Researcher: The target is Elongin-B: NTSQDVFLMIRRHKTTIFTDAKESSTVYELKRIVEGILKRPPEEQRLYKDDQLLEDTKTLGDCGFTSQTARPQAPATVGLALRTA

The starting antibody, numbered sequentially along each chain, is: VH: EVQLQESGPSLVKPSQTLSLTCSVTGDSVTRFEWSWIRKFPGNKLEYMGYILLGGNTYYHPSLKSRISITRDTSKNQYYLQLNSVTTEDTATYYCARGLLDYWGQGTSVTVSS VL: DIVLTQSPATLSVTPGDSVSLSCRASQSVNSLLHWYQQKSHESPRLLIKYASQRVSGIPSRFSGSGSGTDFTLSINSVETEDFGMYFCQQSNTRNPTFGGGTKLEIK

Computed backbone of the complex, before any changes:
């Protein structure tokens, strides 16, 4: 368990999900965590850093989420949009 | 298990420097951010400052002219130095990890002539 | 600086009562508001993080709610081990601050 943790605030409208993940985790793996909470499959999720859509195969670190910027006391924000079912 | 333990003097004279050590076991001081908090007589808590993973420090504005937080990765310790103490610095001092999910036992420091 | 005002300052209850503790911030702290318990002669213990997330090992009778400026810690059916001090703490700024605390005591 040597990969650094990143702490995230996943926001959609007025809903906020706080979770942690490994810097080496992929965006798709983060969508699976969101699925466990919101019961919406990754296919229906779009995740954003600022205004940039995040690609499923990239790691959170590759997307700019690092342990120094996504801190426990001040998590980094991930935008979430859901496609209409 | 993560454990934190404060150590240092229990009595310091006014105008001297208070130096405290937090010894960490079960985790690395380079993997998390580490804080110093103090509790004054009267049950009031003050967040004194913290050191981030990369070594940057942030301090309470009222203390920033006389506080220093440092770490020693080889000893897995981090430190509080508070210069020019007065009796108003009398408090119980705590070290704590991250989102303050682990705390030391606290060490009582009295500043008195 | 963000001032956190906790009310009431003291809350006297009988075991089995359900209670709510208030924390009000002088400006929005979003959901970066955390609750701690401190019993006599012990170090503080994190109960609730990010306004509403119970920390692993904390009994389910503790819950948190709120966002922005108004936050509540609720204890359903207070037990004798719950008496002590309760503090809120914000981390929305680089200068995190604590509230003044609420003492929960036996009636």
């Amino acid at each position: 368990n040597t990969s650094q943790d990143v702490f995230l605030m996943i926001r959609r409208h007025k809903t906020t999900i706080f979770t942690d993940a490994k810097e080496s985790s992929t965006v798709y793996e983060l969508k699976r965590i969101v699925e466990g909470i919101l019961k919406r499959p990754p296919e229906e999720q779009r995740l954003y850093k600022d205004d940039q859509l995040l690609e499923d195969t990239k790691t959170l670190g590759d997307c700019g989420f690092t342990s120094q910027t996504a801190r426990p006391q001040a998590p980094a924000t991930v935008g979430l949009a859901l496609r209409t079912a | 298990e993560v454990q934190l333990q404060e150590s240092g003097p229990s009595l310091v004279k006014p105008s001297q420097t208070l130096s405290l050590t937090c010894s960490v076991t079960g985790d690395s001081v380079t993997r998390f951010e580490w804080s110093w908090i103090r509790k004054f007589p009267g049950n009031k808590l003050e967040y004194m400052g913290y050191i981030l993973l990369g070594g940057n420090t942030y301090y309470h504005p009222s203390l920033k002219s006389r506080i220093s937080i440092t770490r020693d990765t080889s000893k897995n310790q981090y430190y509080l130095q508070l210069n020019s103490v007065t009796t108003e610095d009398t408090a119980t001092y705590y070290c704590a990890r991250g989102l303050l999910d682990y705390w030391g036992q606290g060490t009582s420091v009295t500043v008195s002539s | 600086d963000i001032v956190l005002t906790q009310s009431p300052a003291t809350l006297s209850v009988t075991p089995g009562d359900s209670v709510s503790l208030s924390c009000r911030a002088s400006q929005s702290v979003n959901s970066l508001l955390h609750w701690y318990q401190q019993k006599s002669h012990e170090s503080p213990r994190l109960l609730i993080k990010y306004a509403s997330q119970r920390v692993s090992g904390i009994p389910s009778r503790f819950s948190g709610s709120g966002s922005g400026t108004d936050f509540t810690l609720s204890i359903n059916s207070v037990e004798t081990e719950d008496f002590g001090m309760y503090f809120c703490q914000q981390s929305n700024t680089r200068n995190p601050t604590f509230g003044g605390g609420t003492k929960l005591e036996i009636k």

Modeller: Every structure and effect here is predicted, and none comes from measurement.

Researcher: Light Tyr50 touches target Phe18 and Pro75 and hydrogen-bonds to Pro72's backbone; light Ser91 bonds to target Gln73's backbone. Would you expect light Y50W+S91H to loosen the hold?

Modeller: Yes, the predicted hold loosens greatly, and no reliable pose emerges. The larger rings may crowd the interface, but neither can be blamed separately.

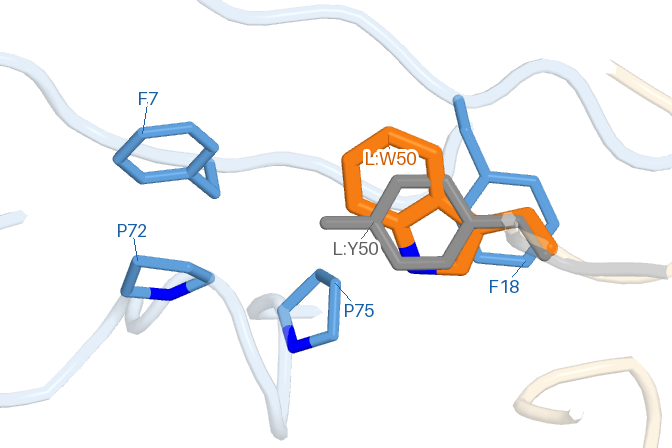
Light Y50W on the parent's pose near target Phe18, Pro72 and Pro75, with the old side chain gray, the new orange and the target blue. Each close-up shows one of several predicted models, with close polar atoms joined by dashes; the discussion ignores those that don't recur across predictions.

Researcher: Heavy Leu99 rests against target Pro72 and Gln73. Does heavy L99G help or hurt?

Modeller: It helps predicted binding and enters the parent sequence. Target Gln73 gives up hydrogen bonds with heavy Tyr47 and Gly98, gains ones with heavy Gly99's backbone and light Tyr36, and meets light His34. Removing the leucine probably lets it settle between the chains.

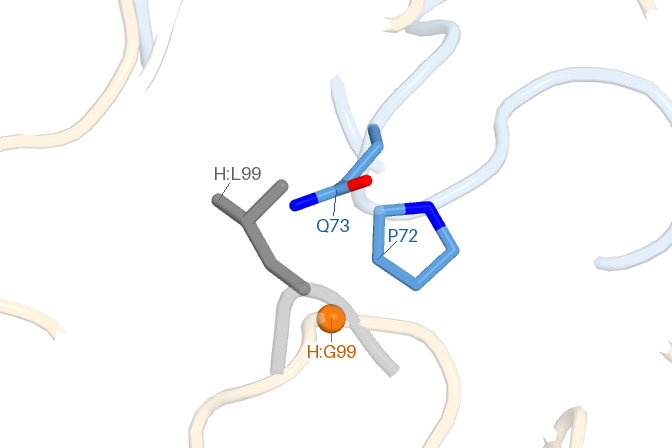
Heavy L99G beside target Pro72 and Gln73.

Researcher: Light Ser31 and Leu32 touch target Phe18, the leucine also reaching Pro75. With light S31I+L32V, would the antibody hold more firmly?

Modeller: No, far less firmly in the prediction. Light Ile31 meets target Thr16 instead, and light Val32 meets target Met9. Leaving the Phe18 and Pro75 patch may cost hydrophobic packing.

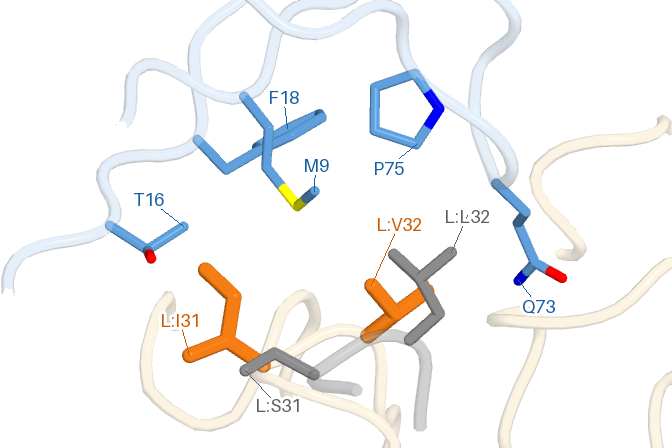
Light S31I+L32V with target Met9, Thr16, Phe18 and Pro75.

Researcher: Heavy Gly54 grazes target Gln68, and light Ser91 bonds to target Gln73. Does the heavy G54N + light S91G mutant bind less or more avidly than the parent sequence?

Modeller: More avidly, as modelled, and both mutations are kept. Heavy Asn54 lies against target Gln68, while light Gly91 loses the bond. Heavy Tyr50 now meets target Arg71, and heavy Leu53 meets target Gln4 and Ser67. Broader heavy-chain contact may outweigh the loss.

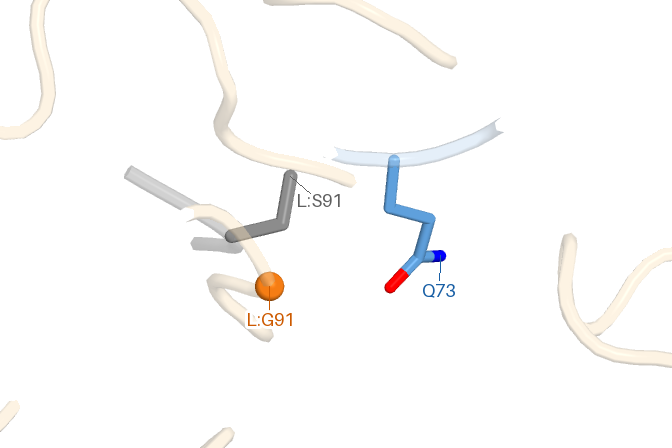
Light S91G beside target Gln73.

Researcher: Heavy Leu53 has those contacts, and light Gly91 skims target Arg71, Gln73 and Ala74. Does heavy L53H + light G91N retain, exceed or fall short of the parent's binding?

Modeller: It is predicted to fall far short. Heavy His53 hydrogen-bonds to target Ser67 and light Asn91 to target Gln73, but heavy Asn54 leaves target Gln68. The new bonds may not repay the cost of fitting larger polar groups.

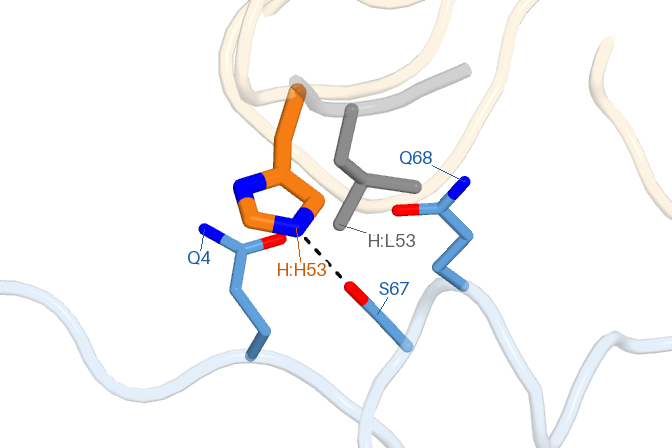
Heavy L53H with target Gln4, Ser67 and Gln68.

Researcher: Light His34 lies against target Gln73, and light Gln89 hydrogen-bonds to it. How does light H34T+Q89D change binding?

Modeller: It severely erodes predicted binding, leaving no dependable pose. Shortening both probably dismantles the glutamine's pocket, and the aspartate may bury an unpaired charge.

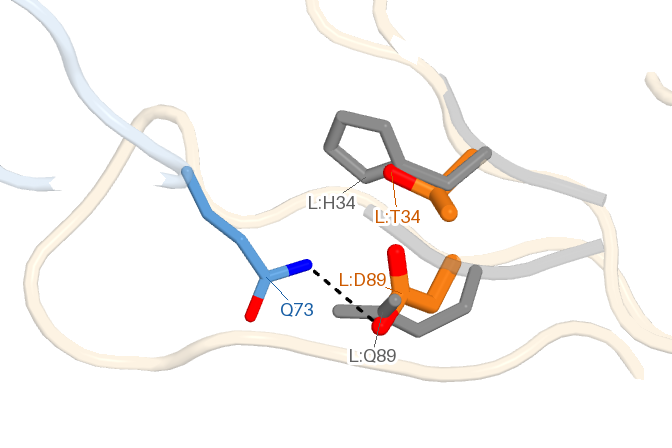
Light H34T+Q89D around target Gln73.

Researcher: Heavy Tyr50 contacts target Arg71, and heavy Asn54 contacts target Gln68. Would you expect heavy Y50N+N54T to loosen the hold?

Modeller: Yes, the computed hold loosens. Heavy Thr54 keeps its contact, but heavy Asn50 hardly reaches the arginine, suggesting that the aromatic ring gives useful support.

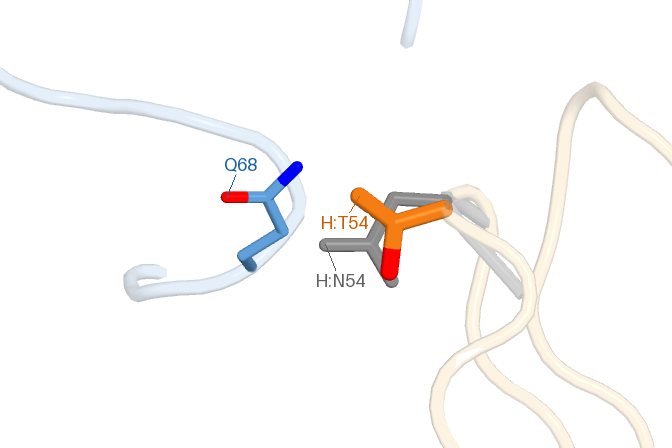
Heavy N54T beside target Gln68.

Researcher: Heavy Leu53 touches target Gln4 and Ser67, while heavy Asn56 has no lasting contact. Does heavy L53T+N56D help or hurt?

Modeller: It helps, by prediction, and both join the parent sequence. Heavy Thr53 keeps those contacts and hydrogen-bonds to target Ser67 and Gln68, while heavy Asp56 stays unengaged. A small hydroxyl side chain plausibly suits this polar loop, though the mutations are not separated.

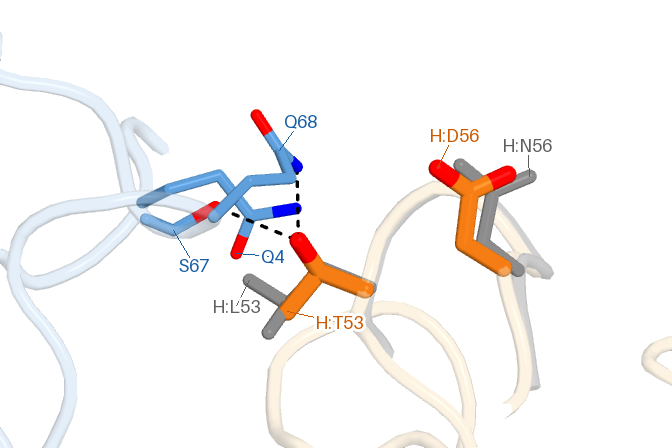
Heavy L53T+N56D with target Gln4, Ser67 and Gln68.

Researcher: Heavy Gly99's backbone bonds to target Gln73, and light Gln53 touches target Phe18. Would heavy G99L + light Q53M hold more firmly?

Modeller: No, the modelled hold is far weaker. Light Met53 still touches Phe18. Heavy Leu99 presses on target Gln73, which loses light His34 and Tyr36, again suggesting that leucine obstructs the pocket.

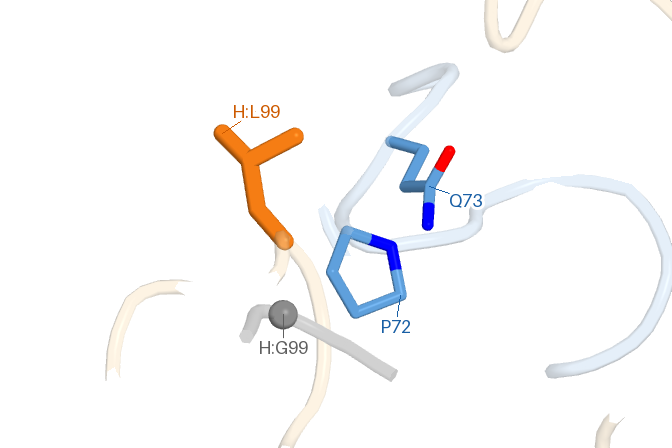
Heavy G99L beside target Pro72 and Gln73.

Researcher: Light Tyr50 leans on target Phe18 and bonds to Pro72's backbone. Does the light Y50V mutant bind less or more avidly?

Modeller: Less avidly, as predicted. The valine touches target Met9 and Pro75 instead, which apparently cannot replace the tyrosine's aromatic packing and hydrogen bond.

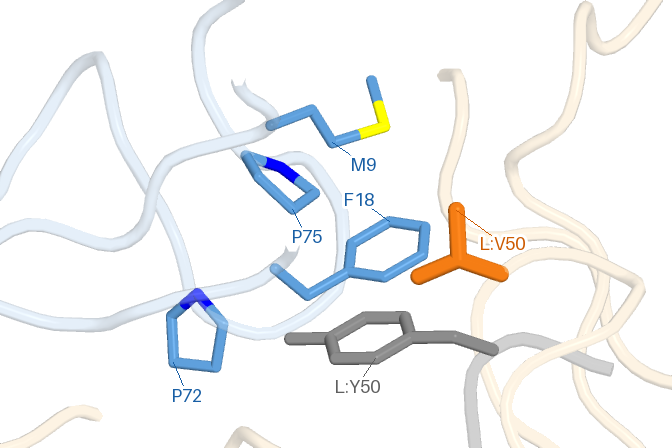
Light Y50V with target Met9, Phe18, Pro72 and Pro75.

Researcher: Heavy Gly99 bonds to target Gln73, and light Asn92 brushes target Gln73 and Ala74. Does heavy G99S + light N92L retain, exceed or fall short of the parent's binding?

Modeller: Its computed binding falls far short. The pose shifts, heavy Ser99 has no stable contact, and light Leu92 only grazes target Arg32. Even a small side chain may crowd heavy position 99, although either mutation could be responsible.

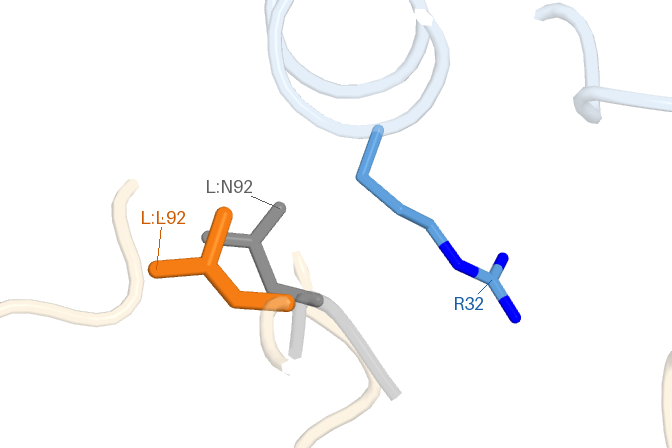
Light N92L near target Arg32, with the parent laid onto the mutant's pose.

Researcher: Heavy Thr53 bonds to target Ser67 and Gln68, while light Gly91 skims target Gln73. How does heavy T53Q + light G91S change binding?

Modeller: It erodes predicted binding. Heavy Gln53 still touches target Gln4 and Ser67 but makes neither bond. Light Ser91 regains its bond to target Gln73's backbone, yet light Leu32 leaves target Phe18 and Pro75. The losses seem to outweigh that gain.

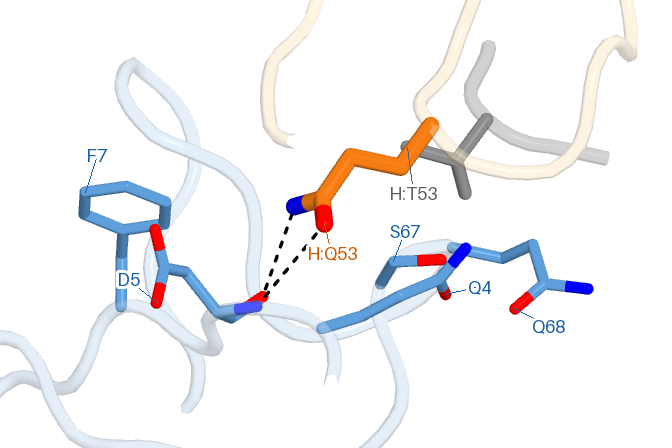
Heavy T53Q with target Gln4, Ser67 and Gln68.

Researcher: Heavy Tyr50 supports target Arg71, and heavy Leu100 scarcely reaches target Gln73. Would you expect heavy Y50H+L100V to loosen the hold?

Modeller: Yes, the predicted hold loosens sharply. Heavy His50 hydrogen-bonds to the arginine, and heavy Val100 contacts the glutamine, which loses light His34 and Tyr36. Unseating that glutamine is a likely cost.

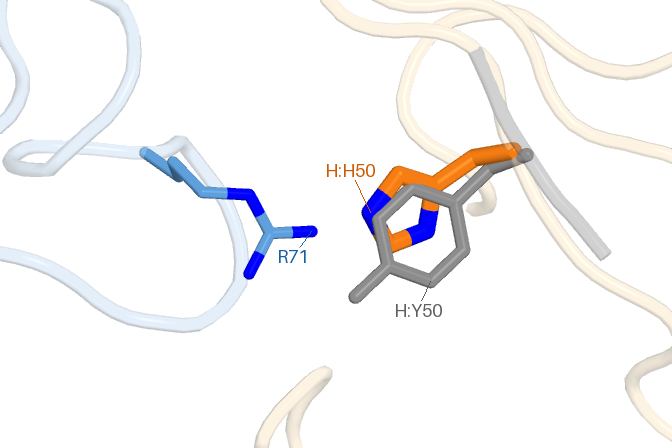
Heavy Y50H beside target Arg71.

Researcher: Heavy Arg31 forms a salt bridge with target Asp5 but sits near the like-charged target Lys22; heavy Leu100 grazes target Gln73. Would heavy R31Y+L100I hold more firmly?

Modeller: No, much less firmly, as modelled. Heavy Tyr31 trades the salt bridge for contact with target Thr2 and Gln4. Heavy Ile100 meets target Pro72 and Gln73, and light His34 loses that glutamine. Any relief from repulsion seems too small to compensate.

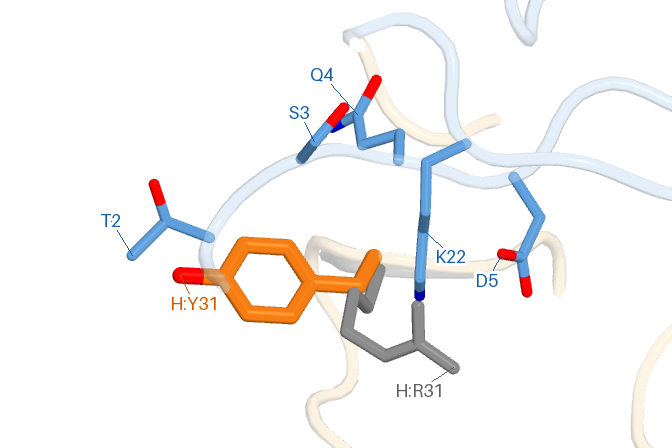
Heavy R31Y with target Thr2, Gln4, Asp5 and Lys22.

Researcher: Light Gln89 hydrogen-bonds to target Gln73. Does the light Q89S mutant bind less or more avidly?

Modeller: Far less avidly, by prediction. Serine appears too short to make the bond, and heavy Glu33 and Leu52 also lose their packing against target Arg71. That bond probably helps position the wider interface.

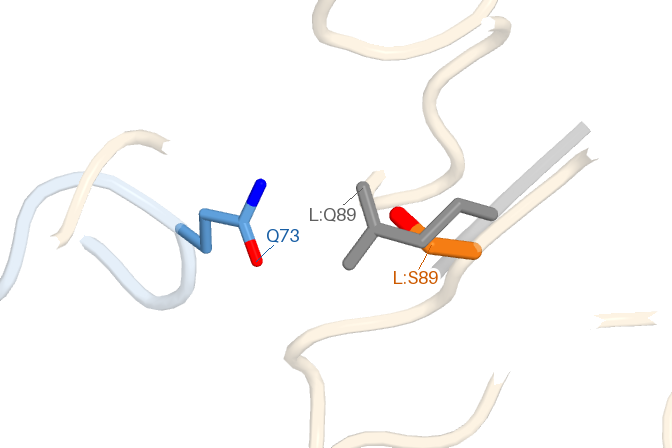
Light Q89S beside target Gln73.

Researcher: Heavy Glu33 forms a salt bridge with target Arg71 and touches Pro72; light Gly91 skims the same target loop. Does heavy E33Y + light G91N retain, exceed or fall short of the parent's binding?

Modeller: It is expected to fall far short, with no trustworthy pose. Losing the charge pair is a plausible cause, but light Asn91 also appears in another poor mutant.

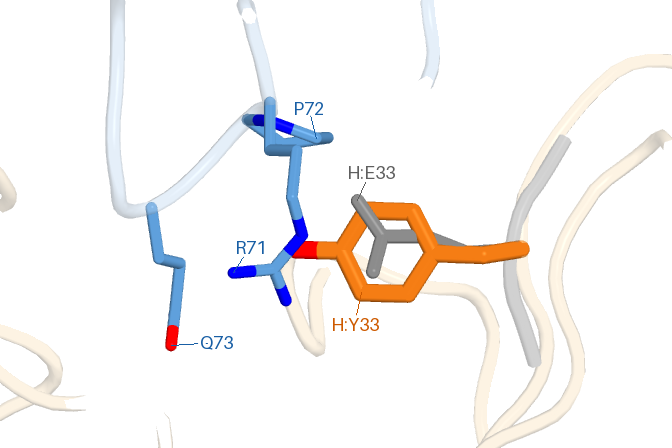
Heavy E33Y on the parent's pose, with target Arg71, Pro72 and Gln73.

Researcher: Heavy Leu100 brushes target Gln73, and light Leu32 covers target Phe18 and Pro75. How does heavy L100G + light L32W change binding?

Modeller: It greatly erodes modelled binding. The antibody sits differently, with light Trp32 against target Glu44, Arg46 and Arg83, and heavy Gly100 unengaged. Tryptophan may be too large for the original patch, and glycine may leave its loop unsupported.

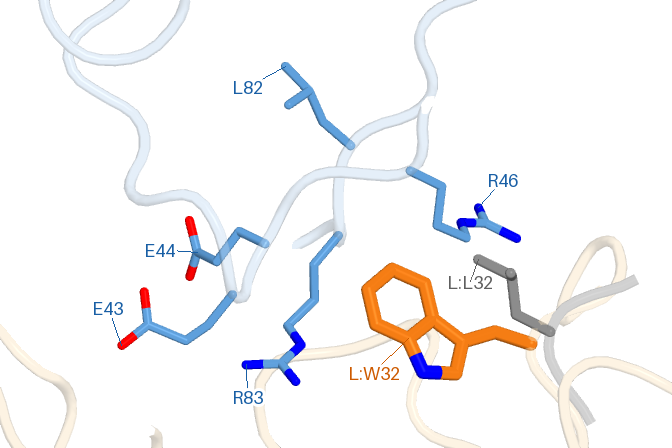
Light L32W near target Glu44, Arg46 and Arg83, with the parent laid onto the mutant's pose.

Researcher: Which design comes out best?

Modeller: The one carrying heavy L53T+G54N+N56D+L99G and light S91G. It has a confidently modelled interface and is predicted to bind far better than the start: VH: EVQLQESGPSLVKPSQTLSLTCSVTGDSVTRFEWSWIRKFPGNKLEYMGYILTNGDTYYHPSLKSRISITRDTSKNQYYLQLNSVTTEDTATYYCARGGLDYWGQGTSVTVSS VL: DIVLTQSPATLSVTPGDSVSLSCRASQSVNSLLHWYQQKSHESPRLLIKYASQRVSGIPSRFSGSGSGTDFTLSINSVETEDFGMYFCQQGNTRNPTFGGGTKLEIK

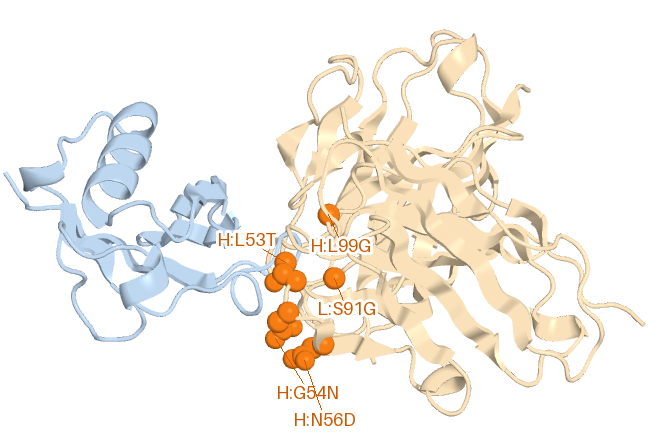
The final complex, with the target pale blue, the antibody pale orange and mutated side chains as orange spheres.

Researcher: What does this target want from a binder?

Modeller: The predictions favor a pocket for target Gln73, lined by light His34, Tyr36 and Gln89 and left open by glycine at heavy 99. Target Arg71 is best served by acidic heavy Glu33 and aromatic heavy Tyr50, while target Asp5 pairs with basic heavy Arg31. The hydrophobic patch around target Phe18 and Pro75 suits light Leu32 and Tyr50, and target Ser67 and Gln68 suit compact polar residues, heavy Thr53 and Asn54.

They disfavor shortening light Gln89, swapping light Tyr50 for valine, or restoring bulk at heavy 99. Paired mutations, which are harder to interpret, also argue against enlarging light Gly91, replacing heavy Leu100 or light Leu32, and removing either salt bridge. An extra hydrogen bond is not enough when established contacts are lost along the way.